Scientist: The target is a CYTH domain-containing protein from Alphaproteobacteria.

Target sequence: MKTAKEEKPAEGSATRGARVEIERRFLVRDGAVPTRLPGEFIRQGYLVTKRFVTVRVRRVGERAFLTIKGKRRGGARPEFEYEIRPEEADTMLQDLCPHPLIEKKRVTVEHGGMLWHVDVYGGAHAGLVIAECELDSPDQVIELPDWVGIEITGDPRFRNSRLGRLT

Starting nanobody, numbered sequentially along the chain: QVQLQESGGGLVQAGGSLRLSCAASGRIDSNYPLGWYRQAPGKERELVATILPSGITQYADSVRGRFTIARDNAKNTVYLQMNSLNPEDTAVYYCNARLIDIYSPDDKNYWGQGTQVTVSS

Folding the sequences together gives this model.
């Protein structure tokens, strides 16, 4: 006989392409070793920065991405990301984004079984270093590296979309 | 070609306050991080506070809540307001300007000559 468990929706009922970003963010202590490691260079800009949605173009090495992020609820945001042609991204960054762009080097390191992104900012934000750890759930307990300082998760002063605006 | 001149150091009793100033001249612009470091006898120079071109500030744990860094771009001057001083704050304080280029390994640091801060019990 057929099982009662066939009532659960198949994959086709889920929202496709949507992701939920759950992360914790920290300022990095002066002189931290990860800042001197090789990393990927990132140039990014924002086409739209509304309170309910941001639209971002980002170059990462030879690749480029268009990212749409929704309103943050708790530590999570809806996220939609599409790889785009680098040449088109360069044009969008040059012609369609408010100035100045975000420029940074992203170093990826492992600590306590977790991947960390250590972002070393340049340009208008030179001297800023932020560490990010992406989580599987909001309540996940993580082992903090000794090179992180104050937690800035959710602090609007440190969002990339805000860093390019002087008020 | 950046020149930095500190002032405002001196002798103060514990619990007191001092305000350090650093006047900058030469090719300084709003895109350089500015900061204060200190060095006590027999210790390495340590970060006290920095202020980024964007206005974002960072502080050493030992001074958080007691010290405030500010910059006045019109006067090319950075300040360090030091409150609730204790003898552990005794050190030579150095003004710093850093040129950071993430695409190059060459960081350029410009330092002042330093100003002595002595906190007596």
């Amino acid at each position: 006989m057929k099982t009662a468990k066939e009532e659960k929706p198949a994959e086709g009922s889920a929202t496709r392409g949507a992701r939920v970003e759950i992360e914790r963010r920290f300022l990095v202590r002066d002189g931290a070793v990860p800042t001197r490691l090789p990393g990927e260079f990132i140039r990014q800009g924002y086409l739209v920065t509304k309170r309910f949605v941001t639209v971002r173009v980002r170059r990462v090495g030879e690749r480029a991405f268009l990212t749409i992020k929704g309103k943050r609820r708790g530590g999570a945001r809806p996220e939609f990301e599409y790889e785009i042609r680098p040449e088109e991204a360069d044009t969008m960054l040059q012609d369609l984004c408010p100035h100045p762009l975000i420029e940074k080097k992203r170093v990826t390191v492992e600590h306590g079984g977790m991947l960390w992104h250590v972002d070393v900012y340049g340009g208008a934000h030179a001297g800023l270093v932020i560490a990010e750890c992406e989580l599987d759930s909001p309540d996940q307990v993580i082992e903090l590296p000794d090179w992180v300082g104050i937690e800035i998760t959710g602090d609007p002063r440190f969002r990339n979309s805000r860093l390019g605006r002087l008020t | 070609q950046v020149q930095l001149q500190e002032s405002g150091g001196g002798l103060v009793q514990a619990g007191g306050s001092l305000r350090l100033s650093c006047a900058a001249s030469g090719r300084i612009d709003s895109n350089y991080p500015l900061g204060w470091y200190r060095q006590a006898p027999g210790k390495e120079r340590e970060l006290v506070a920095t202020i980024l071109p964007s206005g974002i500030t960072q502080y050493a744990d030992s001074v958080r809540g007691r010290f405030t860094i500010a910059r006045d771009n019109a006067k090319n001057t950075v300040y360090l307001q030091m409150n609730s001083l204790n003898p552990e704050d005794t050190a030579v304080y150095y003004c710093n300007a850093r040129l950071i280029d993430i695409y190059s390994p060459d960081d350029k640091n410009y330092w002042g000559q330093g100003t002595q801060v002595t906190v007596s019990s």

All structures and binding outcomes here come from computation, not measurement. What does P33F+Q58N do to the binder?

Colleague: It is a much poorer predicted binder. P33 in CDR1 rests on target A126, and Q58 in CDR2 grazes target L27. The variant has no reliable pose, so neither substitution can be singled out, though phenylalanine may be too bulky for the proline's place.

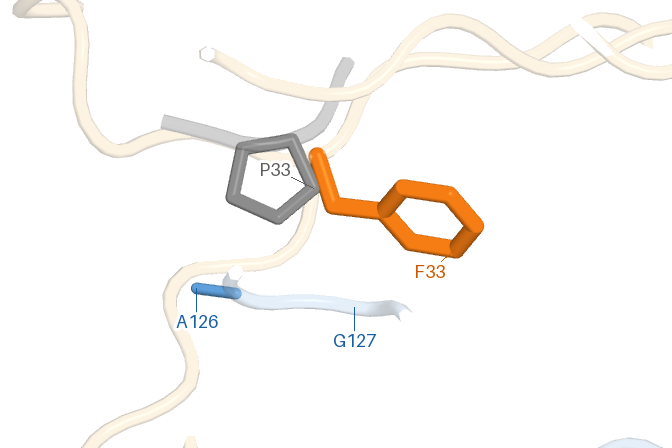
P33F beside target A126 and G127, with the old side chain gray, the new one orange and target residues blue. The close-ups each come from a single predicted structure, whose polar contacts are dashed; the text goes by what most predictions agree on, which may be fewer bonds.

Scientist: What about L52I+P105G?

Colleague: This variant is expected to be a stronger binder and becomes the template, the design that further substitutions build on. In CDR2, L52 lay against target G127 and L128, whereas I52 covers H125, A126 and G127. Binder P53 now meets target A124, and binder S54 forms a backbone-to-backbone hydrogen bond with it. In CDR3, G105 only brushes the target, but its flexibility may help binder D106 make a new salt bridge to target R36. Either substitution could supply the gain.

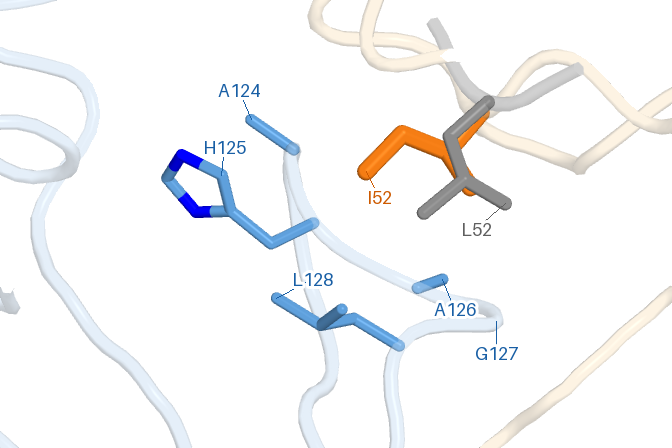
L52I against the target loop from A124 to L128.

Scientist: And Q58L alone?

Colleague: It is a better predicted binder, so L58 joins the template. The glutamine packed against target L27, and leucine keeps that contact while adding F158. A nonpolar side chain probably suits these two hydrophobic neighbors better than an amide does.

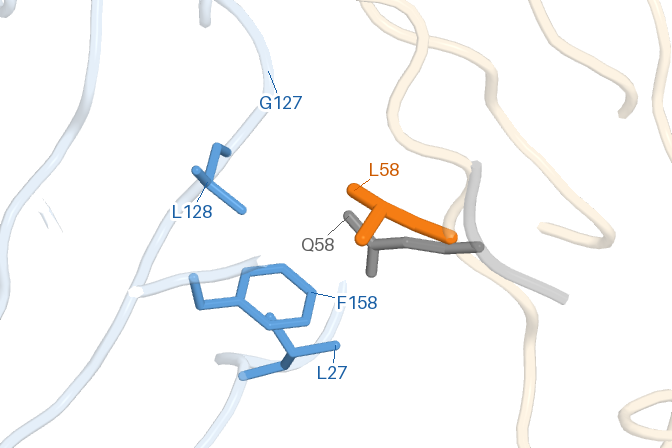
Q58L near target L27, L128 and F158.

Scientist: How does I52F+I102Q+Y103S fare?

Colleague: We expect a far weaker binder, and the pose shifts. F52 sits on target G127 and L128, giving up H125 and A126. In CDR3, Q102 hydrogen-bonds to the target backbone at E103 and V120. S103 makes a backbone hydrogen bond to target K105 but loses the tyrosine's packing on F41 and its bond to E103. The new polar contacts apparently fail to compensate.

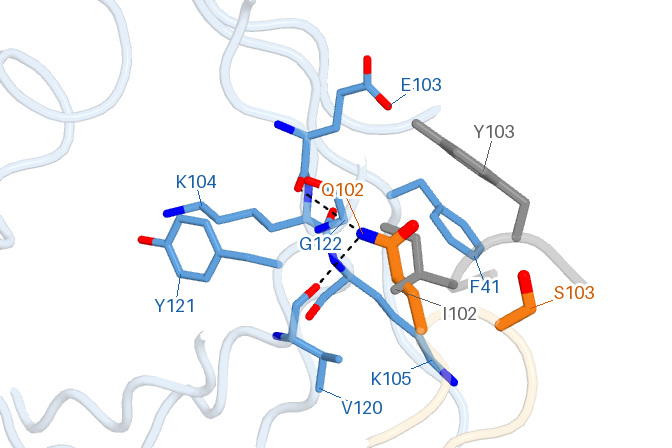
I102Q+Y103S among target F41, E103, K104, K105 and V120.

Scientist: What happens with S104P?

Colleague: The result is a much poorer predicted binder. The CDR3 serine only skims target R36, and the proline only skims F41. However, binder I100 loses target A126, and binder S54 trades its packing on H125 for a hydrogen bond to A124. Proline restricts the backbone, so it may disturb the loop's shape.

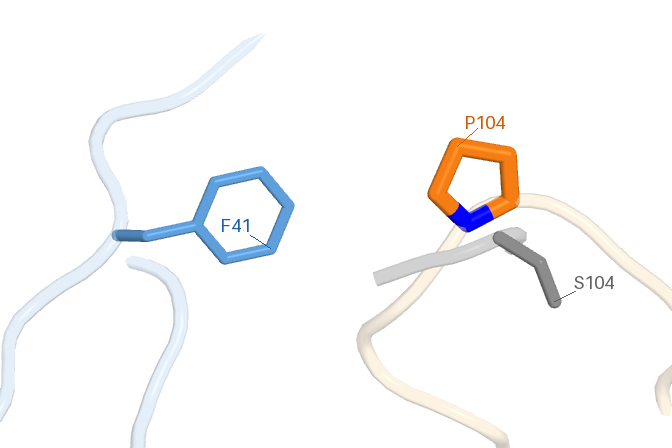
S104P near target F41.

Scientist: And R98A+G105H?

Colleague: That pair is expected to be a weaker binder. R98 in CDR3 lightly touches target D30, T35 and G127, while alanine makes no lasting contact. H105 gains packing and a hydrogen bond with target K105. Losing a positive charge near D30 or losing glycine's flexibility could outweigh that gain.

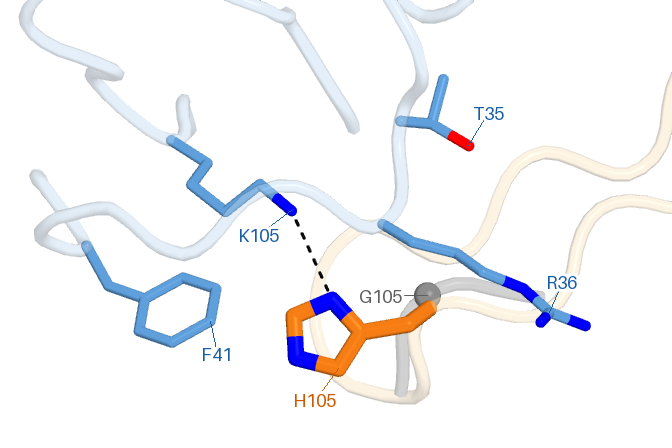
G105H with target T35, R36, F41 and K105.

Scientist: What comes of I56L+S104A+D106S?

Colleague: They give a better predicted binder, and all three enter the template. In CDR2, I56 touched only target F158, but L56 also reaches L128 and L166. Binder L58 adds target L128, and binder I102 adds F41. A104 has no steady contact, and S106 gives up the salt bridge to target R36. Fuller hydrophobic packing is a plausible cause, though no substitution is tested alone.

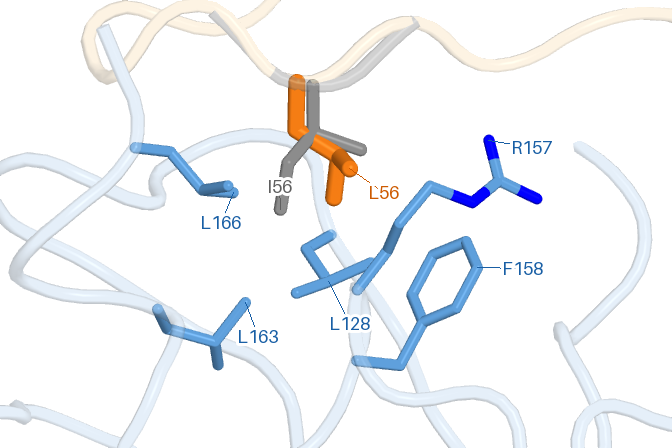
I56L beside target L128, F158 and L166.

Scientist: How about P33F+S54L+L56F?

Colleague: It is expected to be a far weaker binder, with no dependable pose. In the template, P33 sits on target A126, S54 pairs its backbone with A124, and L56 fits against L128, F158 and L166. Every replacement is larger, so crowding is possible. Both variants carrying P33F lack a clear pose, which casts suspicion on it without isolating it.

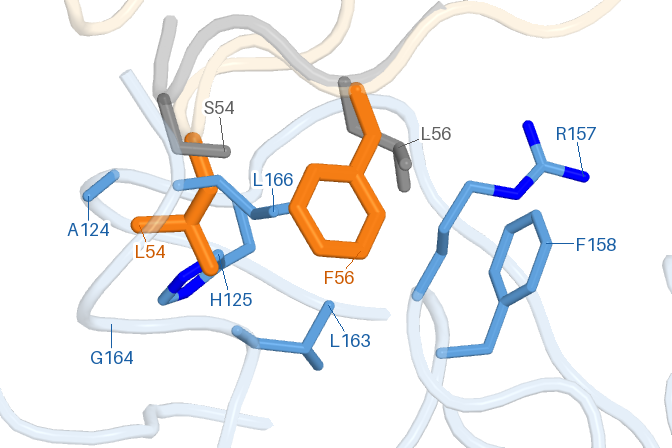
S54L+L56F laid onto the earlier design's pose, near target A124, H125, F158 and L166.

Scientist: What does S106M do?

Colleague: It is an essentially unchanged predicted binder, so the template keeps serine. Both side chains just graze target T35, suggesting that the extra length finds little to pack against.

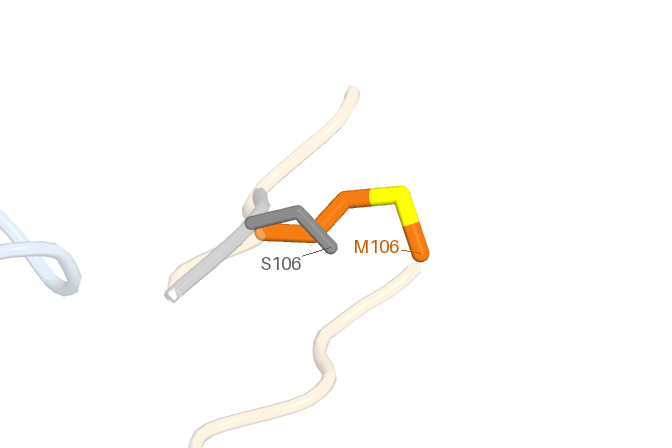
S106M, with no target residue close enough to be drawn.

Scientist: And I52L+I102L+G105S?

Colleague: This is a much poorer predicted binder. L52 exchanges target A126 for L128, and L102 exchanges F41 for E103. S105 gains a backbone hydrogen bond to target R36, while binder Y103 loses its bond to target E103. Leucine and isoleucine are the same size but branch differently, so shape may matter here, as may the loss of glycine.

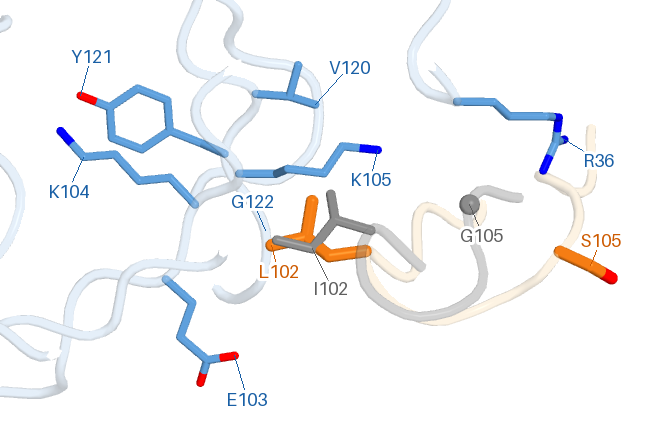
I102L+G105S near target R36, E103, K104 and V120.

Scientist: Where does L56D+G105L+D107E land?

Colleague: The expectation is a far weaker binder in a shifted pose. D56 keeps none of the leucine's contacts, and binder L58 loses target L27 and L128. A charge is probably unwelcome on that hydrophobic patch. In CDR3, L105 gains packing on target R36 and K105, and E107 retains the aspartate's hydrogen bond to T35 and packs against it, but binder I102 loses target F41.

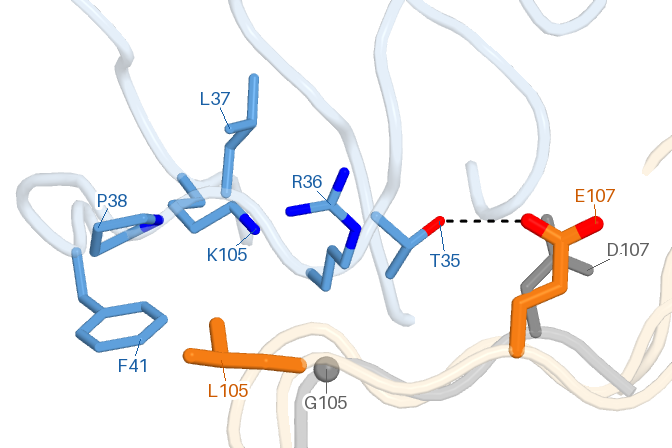
G105L+D107E beside target T35, R36 and K105.

Scientist: What about G55Y+G105F?

Colleague: That makes a much poorer predicted binder. Position 55 in CDR2 has no stable target contact as either residue, and F105 adds packing on target R36, F41 and K105. The contacts do not explain the drop. Either glycine might permit a backbone shape that an aromatic residue disfavors.

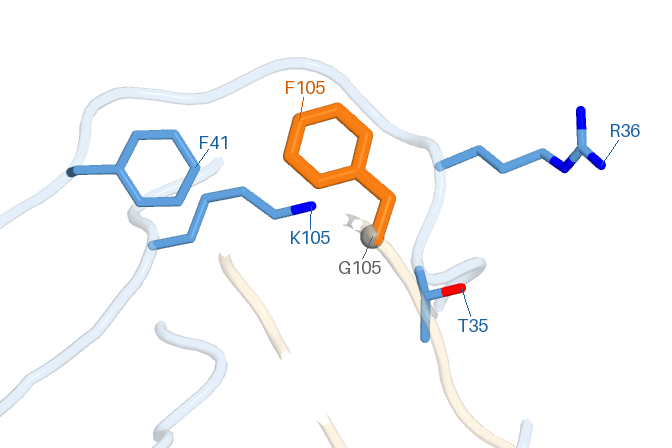
G105F with target T35, R36, F41 and K105.

Scientist: And I100V+I102V?

Colleague: We expect a weaker binder. V100 still rests on target A126, as the isoleucine did. V102 keeps target V120 and G122 and gains K105, but loses F41, K104 and Y121. Valine may be too short to fill that site, although position 100 could contribute too.

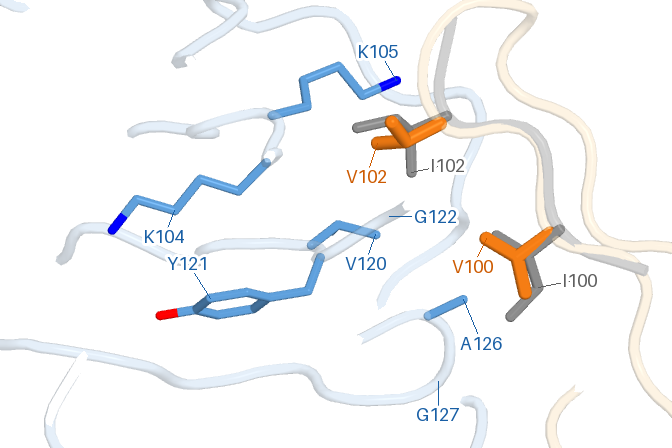
I100V+I102V near target K104, K105, V120, G122 and A126.

Scientist: How does P53V+I102T+S106F turn out?

Colleague: It is a far poorer predicted binder, and no trustworthy pose emerges. In the template, P53 packs on target A124, I102 fills the site around F41 and V120, and S106 hardly meets T35. A smaller, polar threonine could undermine the packing at 102, but the other substitutions may share the blame.

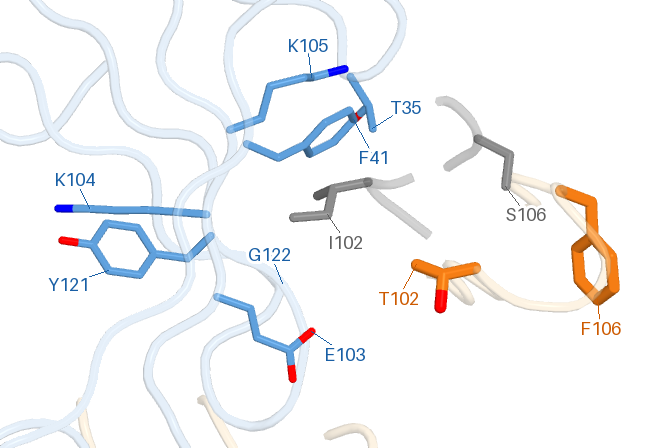
I102T+S106F laid onto the earlier design's pose, near target T35, F41, K104 and Y121.

Scientist: And I52V?

Colleague: It is expected to be about as strong a binder as the template, which stays in place. Valine covers target H125, A126 and G127 just as isoleucine does, and binder S54 adds a hydrogen bond to H125. Both residues branch next to the backbone, which may matter more here than length.

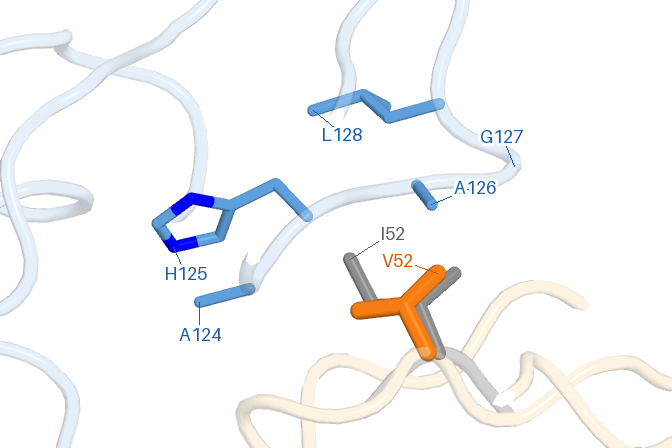
I52V against target H125, A126 and G127.

Scientist: Which design is best overall?

Colleague: The template with L52I+I56L+Q58L+S104A+P105G+D106S. It is a far better predicted binder than the starting nanobody, and its modelled interface is confident.

Its sequence is: QVQLQESGGGLVQAGGSLRLSCAASGRIDSNYPLGWYRQAPGKERELVATIIPSGLTLYADSVRGRFTIARDNAKNTVYLQMNSLNPEDTAVYYCNARLIDIYAGSDKNYWGQGTQVTVSS

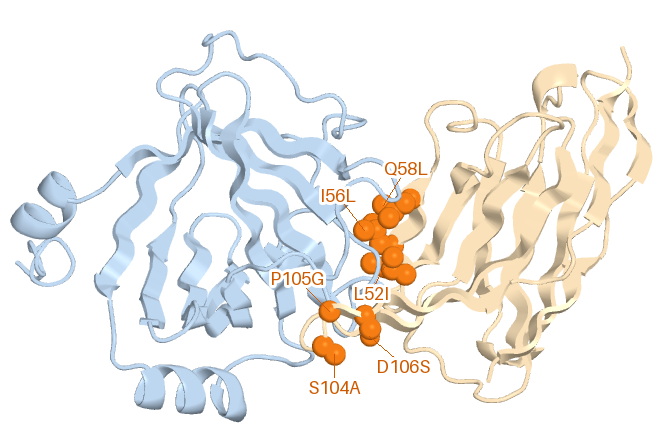
The whole final complex, with the target pale blue, the binder pale orange and side chains that differ from the start as orange spheres.

Scientist: So what does this target want from a binder?

Colleague: The predictions favor leucines at binder positions 56 and 58, covering the hydrophobic patch of target L27, L128, F158 and L166. Along the target loop from A124 to G127, they favor isoleucine or valine at 52, flanked by P33, P53, I100 and the backbone hydrogen bond from S54. In CDR3, they favor I102 against target F41, K104 and V120 to G122, with Y103 packing on F41 and bonding to E103. Around the edges, binder Y37 and L47 meet target D30, binder R64 meets I150, and binder D107 bonds to T35. Position 106 accepts serine or methionine.

The clearest thing to avoid is proline at 104. Phenylalanine at 33, a charge at 56, and replacement of I102 or G105 also look unfavorable, though each appears only alongside other substitutions. Added contacts alone do not ensure a better predicted binder.